Interviewer: The target is a HigA family addiction module antidote protein from Desulfobulbales.

Target sequence: MGAMHNPPHPGEIIKEDVLEAEGISVTEASRQLGVSRVTLSRLLNGKSGISVDMALRLSQWLGTTPELWLRMQDSCDLWQAGKTKRPKVKPLQSRETTSSPS

Starting minibinder: MRRRLTARERREAERLYRELKRLRDEAIAEVGDDARAVYRKLRELVRRARREGRLRDRPSVAEILSALMYPDFDRTALEAIARAFARR

Modelled complex:
Amino acid sequence: MGAMHNPPHPGEIIKEDVLEAEGISVTEASRQLGVSRVTLSRLLNGKSGISVDMALRLSQWLGTTPELWLRMQDSCDLWQAGKTKRPKVKPLQSRETTSSPS
Amino acid sequence: MRRRLTARERREAERLYRELKRLRDEAIAEVGDDARAVYRKLRELVRRARREGRLRDRPSVAEILSALMYPDFDRTALEAIARAFARR
């Protein structure tokens, strides 16, 4: 995987390469997926991420694995989070690792 | 539905896998490592390959993105192509 630079949001992939490519309206797509139009619209516009439930629905609808959608979401989350500095965290030191130095 | 592939289907899946890998490498060489840009370029290359008869109606959006995002590209791409054959 490595550091994925500027990954596409899964919502824009669904919007551009499923809905637009197949000429399917948001209304029809939401009906087929069994979700509200609001829920789907937020995903398509990048206002929400892909839940496990949505990944399962998309996998059935499009013939993918659900892991595909979750991995894409993780890539986006890591990219966005990497723009923010964080306090340093030390590696865990176990008792067994540090016990009984000779 | 996952059925076993015939030997012919397996050879065709391998050919399509190699074409997808070539298209991905071409996209990266042309636009660099910006994944959104690679994705858009790969879409263009896939559409051209379909028009030229080198790819069928698949790979899907998901199969294209498997080429870009899974750390295990070779296995993921081959599995996606095999699933596309199984759905036909």

Every structure and outcome here is computed, so the verdicts reflect predictions rather than measured affinities.

What happens when the binder takes Arg58Ile and Ala62Leu?

Designer: Predicted binding is improved, and this mutant becomes the working design. Both positions lie in helix 3, and neither originally has a steady target contact. Ile58 still has none, but Leu62 reaches the target's Trp69. A longer hydrophobic side chain against an aromatic ring plausibly helps, though the swaps are not separated.

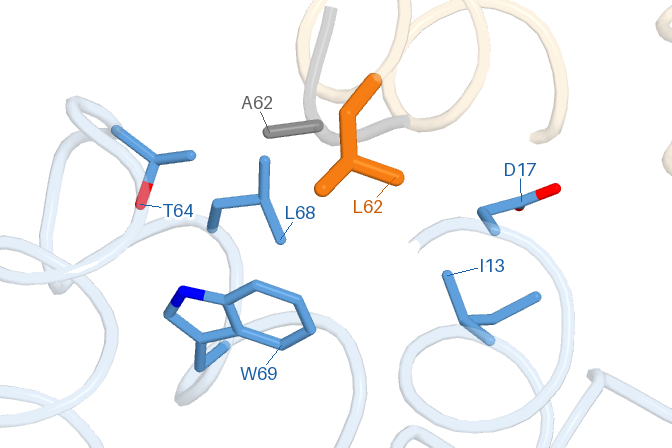
Ala62Leu near the target's Ile13, Leu68 and Trp69, with the old side chain gray, the new one orange and target residues blue. Each close-up shows one of several predicted models, with close polar atoms joined by dashes; a bond that most other predictions lack is treated as absent in the text.

Interviewer: And Arg2His?

Designer: That leaves predicted binding essentially unchanged. Neither side chain in this N-terminal loop engages the target steadily, and the working design keeps Arg2.

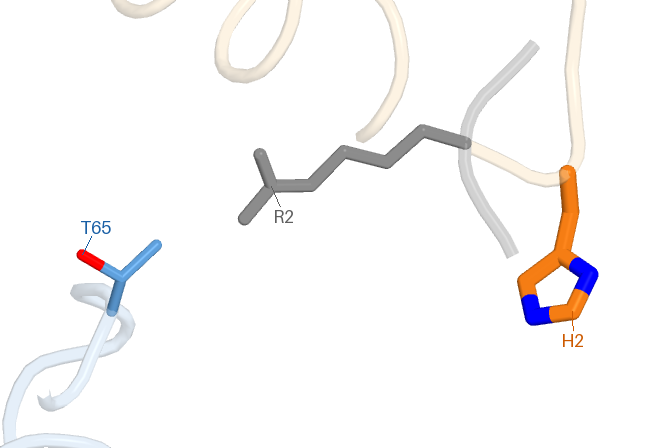
Arg2His with the target's Thr65.

Interviewer: What about Arg22Ala, Leu42Val, Val61Ile and Leu68Tyr together?

Designer: Predicted binding is improved, so all four are carried forward. Only position 68, in helix 3, starts touching the target: tyrosine lies against Met4, Pro8 and Ile13, where leucine had no lasting contact. Its broad ring suits that nonpolar patch. However, the pose shifts and salt bridges rearrange, so tyrosine cannot take sole credit.

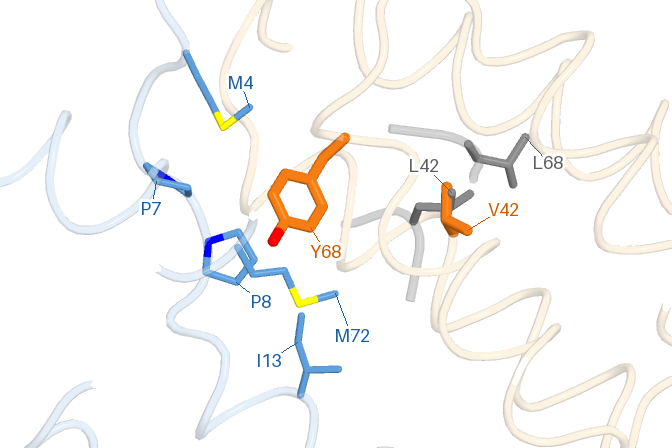
Leu68Tyr and Leu42Val, the old binder overlaid on the new pose, with the target's Met4, Pro8 and Ile13.

Interviewer: How do Arg8Glu, Leu20Ile and Phe85Ile fare?

Designer: They reduce predicted binding and are dropped. These positions, in helices 1 and 4, make no steady target contact before or after. Elsewhere, the binder's Ala35 loses its packing against the target's Pro7 and other contacts reshuffle, suggesting an indirect effect.

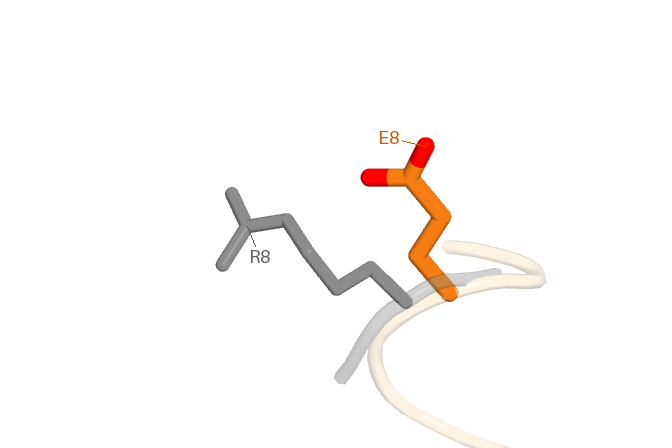
Arg8Glu, the old binder overlaid on the new pose, with no target residue close enough to draw.

Interviewer: And just Leu20Ile and Phe85Ile?

Designer: Predicted binding is again reduced, so the loss does not require Arg8Glu. Neither isoleucine reaches the target, yet the pose moves, and the binder's Arg50 loses its hydrogen bond to the backbone of target Asp17. The altered side-chain shapes may disturb the binder's own packing. The working design stays.

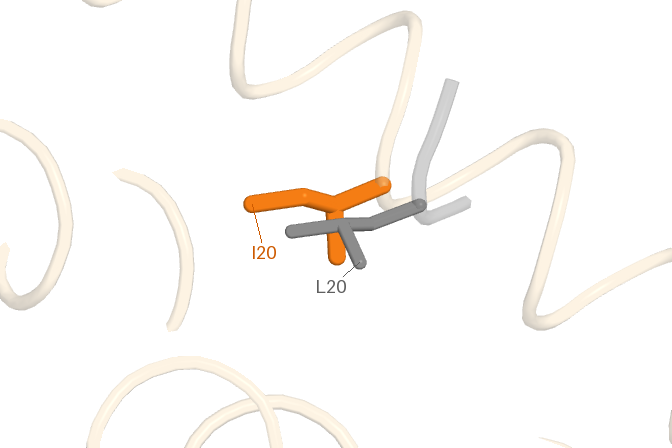
Leu20Ile, the old binder overlaid on the new pose, with no target residue close enough to draw.

Interviewer: What comes of Arg47Ala, Arg50Lys and Tyr68His?

Designer: Predicted binding is reduced, and none is kept. In helix 2, Arg47 pairs with the target's Glu16, while Arg50 binds Glu22 and the Asp17 backbone. Alanine and lysine retain none of this, although lysine is still positive. The smaller, more polar His68 also gives up tyrosine's nonpolar patch, and the pose shifts. Any of these losses could contribute.

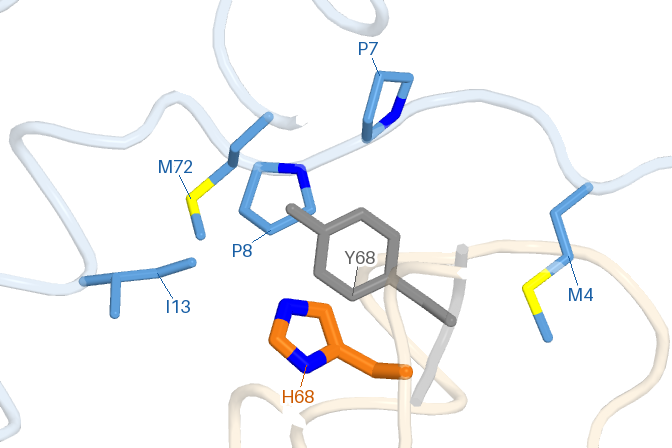
Tyr68His with the target's Met4, Pro8 and Ile13.

Interviewer: Next, Tyr39Arg, Leu62Val and Met69Asn?

Designer: Predicted binding is sharply reduced, and the mutant is set aside. Tyr39, in helix 2, rests on the target's Pro8 and Ile13 and hydrogen-bonds to Asp17. Arginine forms salt bridges with Glu12, Glu16 and Asp17 but leaves Pro8. In the shifted pose, Val62 loses leucine's packing on the target's Val18, Leu62, Thr64 and Trp69, and Asn69 loses methionine's on Met4, Arg71 and Met72. Added charge pairs apparently cannot replace so much packing.

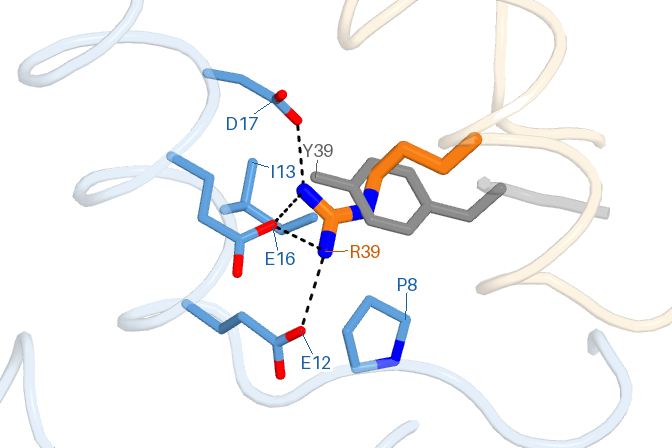
Tyr39Arg with the target's Pro8, Glu12, Ile13, Glu16 and Asp17.

Interviewer: What does Met69Val do alone?

Designer: It reduces predicted binding, so methionine stays. At this helix 3 position, valine still touches the target's Arg71 and Met72 but misses Met4, as the binder's Tyr68 now does too. A short, branched side chain probably cannot span the site.

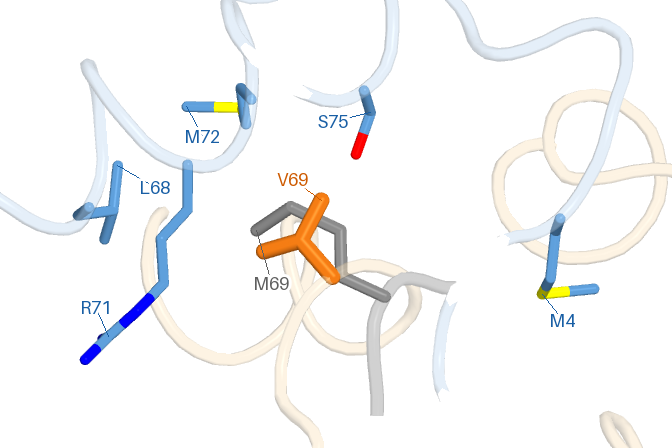
Met69Val with the target's Met4, Arg71 and Met72.

Interviewer: How about Arg8Glu, Lys41Ala and Tyr70Glu?

Designer: With those, predicted binding is improved, and all three join the working design. Tyr70, in the loop after helix 3, gives up a hydrogen bond to the target's Arg71, and none of the new residues makes a steady contact. The binder becomes less positive, but the contacts do not explain the gain.

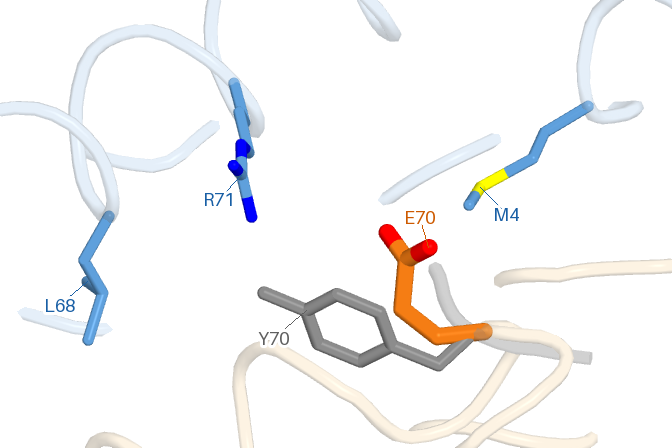
Tyr70Glu with the target's Met4, Leu68 and Arg71.

Interviewer: And Tyr39Phe, Ile58Met and Glu70Asp?

Designer: Predicted binding is greatly reduced, so the working design stands. Phe39 keeps the packing on the target's Pro8 and Ile13 but lacks the hydroxyl that bonds to Asp17. Met58 loses the contacts Ile58 has by now made with target Glu22 and Leu62. The pose shifts, and the binder's Arg50 lets go. Asp70 gains a salt bridge to target Arg71, which seems insufficient compensation.

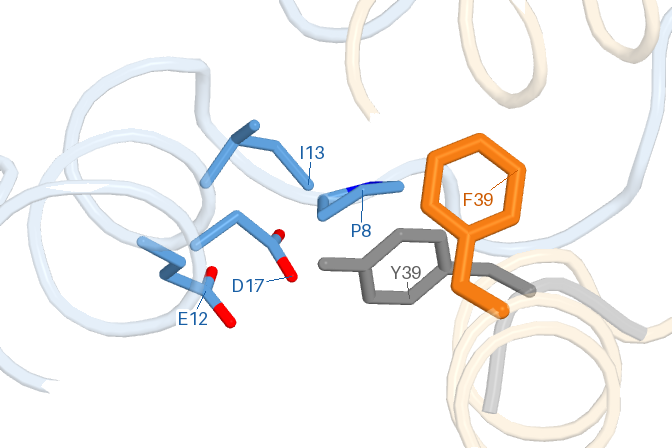
Tyr39Phe with the target's Pro8, Glu12, Ile13 and Asp17.

Interviewer: What follows from Leu45Ala and Met69Leu?

Designer: Reduced predicted binding, and neither is adopted. Methionine here touches only the target's Met4, while leucine adds Pro8, Ile13 and Met72. But the pose shifts, the binder's Tyr39 leaves Pro8, and its Arg50 loses both partners. Position 45, in helix 2, contacts no target residue steadily, though shrinking it might loosen the fold. Either swap could be responsible.

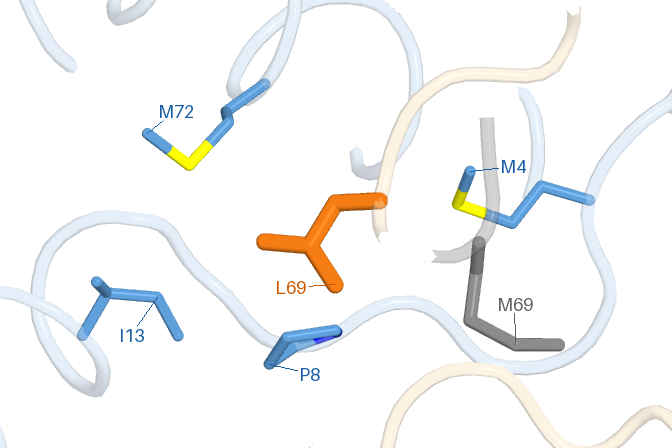
Met69Leu, the old binder overlaid on the new pose, with the target's Met4, Pro8, Ile13 and Met72.

Interviewer: What about Arg15Glu with Asp33Gly?

Designer: Predicted binding is reduced by a wide margin, and both are discarded. Position 15, in helix 1, has no steady target contact either way. Asp33, in the loop before helix 2, only grazes the target's His5, whereas glycine makes a backbone hydrogen bond with it. Those contacts do not account for the drop, though a floppier loop is one possibility.

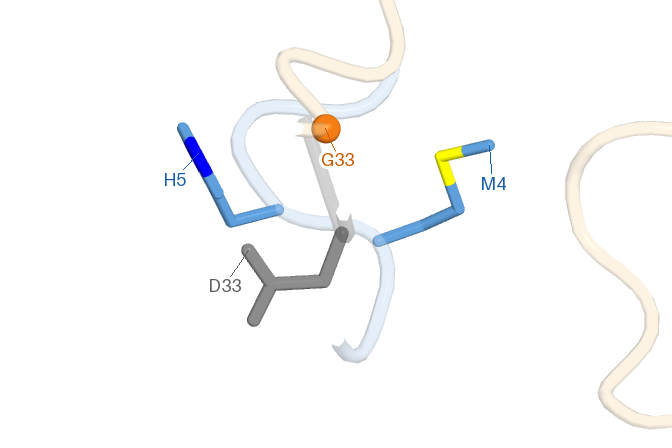
Asp33Gly with the target's Met4 and His5.

Interviewer: And Ala35Arg, Arg40Met, Arg47Ile and Leu62Ile?

Designer: Predicted binding is severely reduced, and nothing carries over. The complex cannot be placed reliably, so the new contacts are unknown. Beforehand, Ala35 fits against the target's Met4 and Pro7, with a backbone hydrogen bond to His5. Arg40 and Arg47 pair with target Glu12 and Asp17, and Leu62 packs around target Trp69. Crowding at 35, lost charges or altered branching at 62 could each be costly.

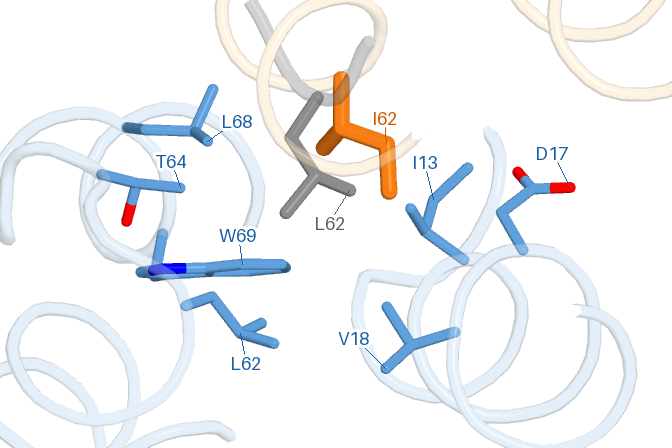
Leu62Ile with the target's Val18, Leu62, Thr64 and Trp69.

Interviewer: How do Arg2Pro, Ala7Pro and Arg48Glu turn out?

Designer: Predicted binding is improved, making this the working design. The positions lie in the N-terminal loop, helix 1 and helix 2, without steady target contacts before or after. The prolines might stiffen the binder's N-terminus, but the interface offers no explanation.

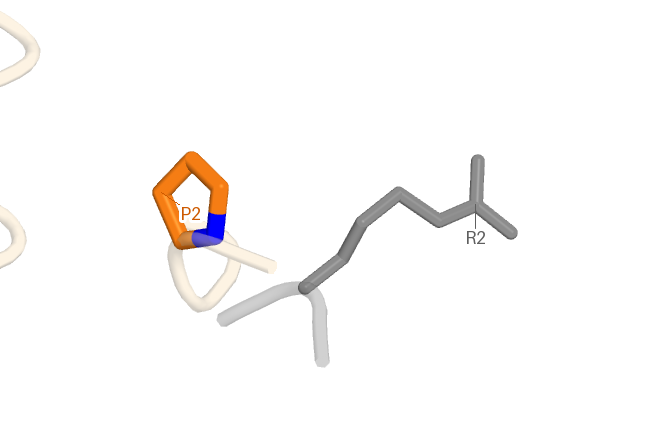
Arg2Pro, the old binder overlaid on the new pose, with no target residue close enough to draw.

Interviewer: What happens with Ser66Val?

Designer: This swap strongly reduces predicted binding, and serine remains. Ser66, in helix 3, sits against the target's Leu68, and valine also reaches Met72. However, the binder's Tyr68 loses target Met4 and Pro8, and its Met69 loses Arg71. The extra branched bulk seems to dislodge its neighbors.

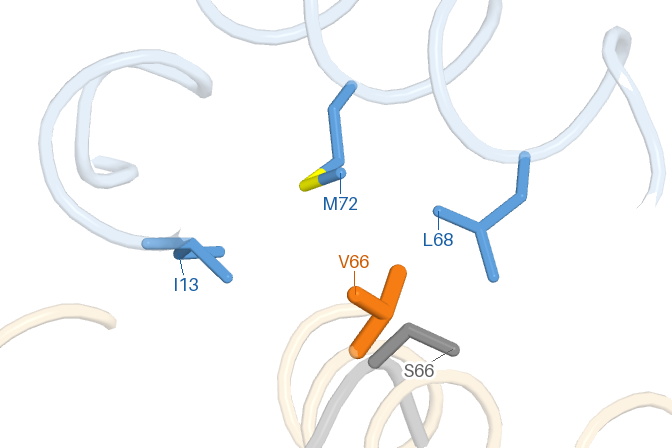
Ser66Val with the target's Ile13, Leu68 and Met72.

Interviewer: And Arg43His with Arg47Met?

Designer: Predicted binding is markedly reduced, so both arginines stay. From helix 2, Arg43 forms salt bridges with the target's Glu12 and Glu16, and Arg47 with Glu16. Histidine instead hydrogen-bonds to Asp17, which methionine merely brushes. The binder's Arg40 picks up Glu16, but this acidic surface appears to need more positive charge than remains.

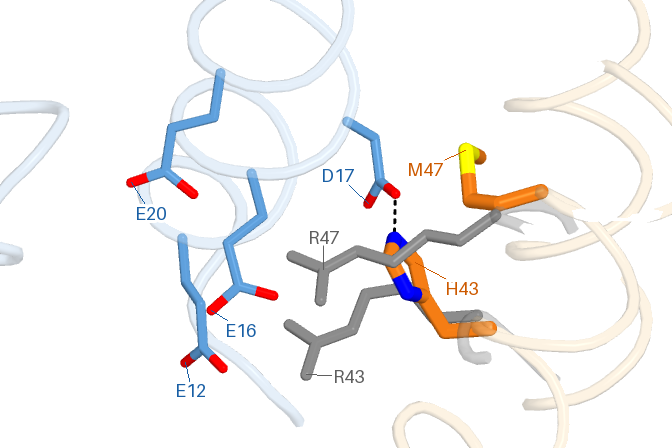
Arg43His and Arg47Met with the target's Glu12, Glu16 and Asp17.

Interviewer: What does Met69Gln do?

Designer: It improves predicted binding and is kept. Like methionine, glutamine packs against the target's Met4 and Arg71, but it trades packing on Met72 for a hydrogen bond to that residue's backbone. It probably succeeds by combining reach with a polar tip. Valine and leucine lack that tip, and asparagine is shorter, although leucine and asparagine appear only alongside other swaps.

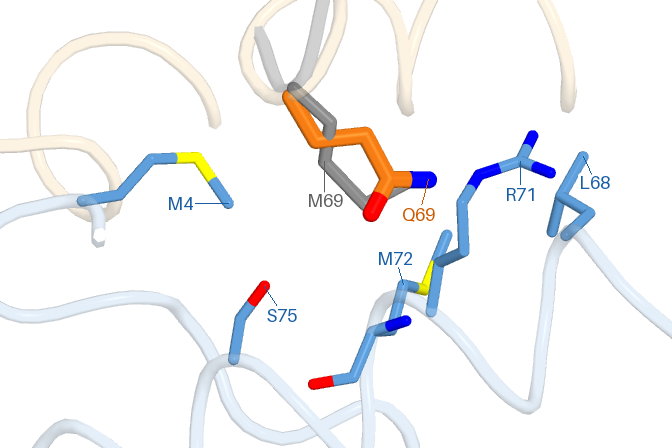
Met69Gln with the target's Met4, Arg71 and Met72.

Interviewer: Which design is best overall?

Designer: The working design with Gln69. Its modelled interface is confident, and its predicted binding is greatly improved over the start.

Final sequence: MPRRLTPEERREAERLYRELKALRDEAIAEVGDDARAVYRAVRELVREARREGRLRDIPSILEILSAYQEPDFDRTALEAIARAFARR

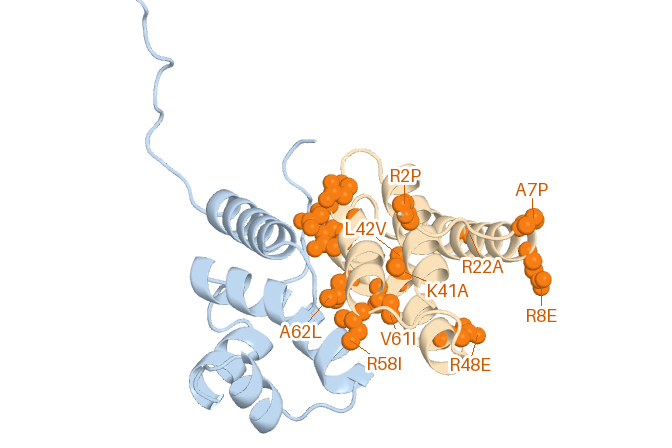
The final complex, with the target pale blue, the binder pale orange and side chains that differ from the start as orange spheres.

Interviewer: What does this target want from a binder?

Designer: The predictions favor a positive helix 2 beside a largely hydrophobic helix 3. The binder's Arg40, Arg43, Arg47 and Arg50 face the target's acidic Glu12, Glu16, Asp17 and Glu22. Binder Tyr39 supplies a ring for Pro8 and Ile13 and a hydroxyl for Asp17, while Asp34, the small Ala35 and Arg36 hold the target's N-terminal loop.

On helix 3, they favor Ile58 against target Leu62, binder Leu62 against Val18 and Trp69, and Tyr68 against Met4 and Pro8. Much of this evidence comes from grouped swaps. Single swaps give firmer support for a small serine at 66 and a long, polar-tipped glutamine at 69.

The predictions argue against valine at either of those positions, against removing helix 2's target-facing arginines, and against assuming that a residue away from the target is free to change. An added contact is no guarantee either, especially when its neighbors lose theirs.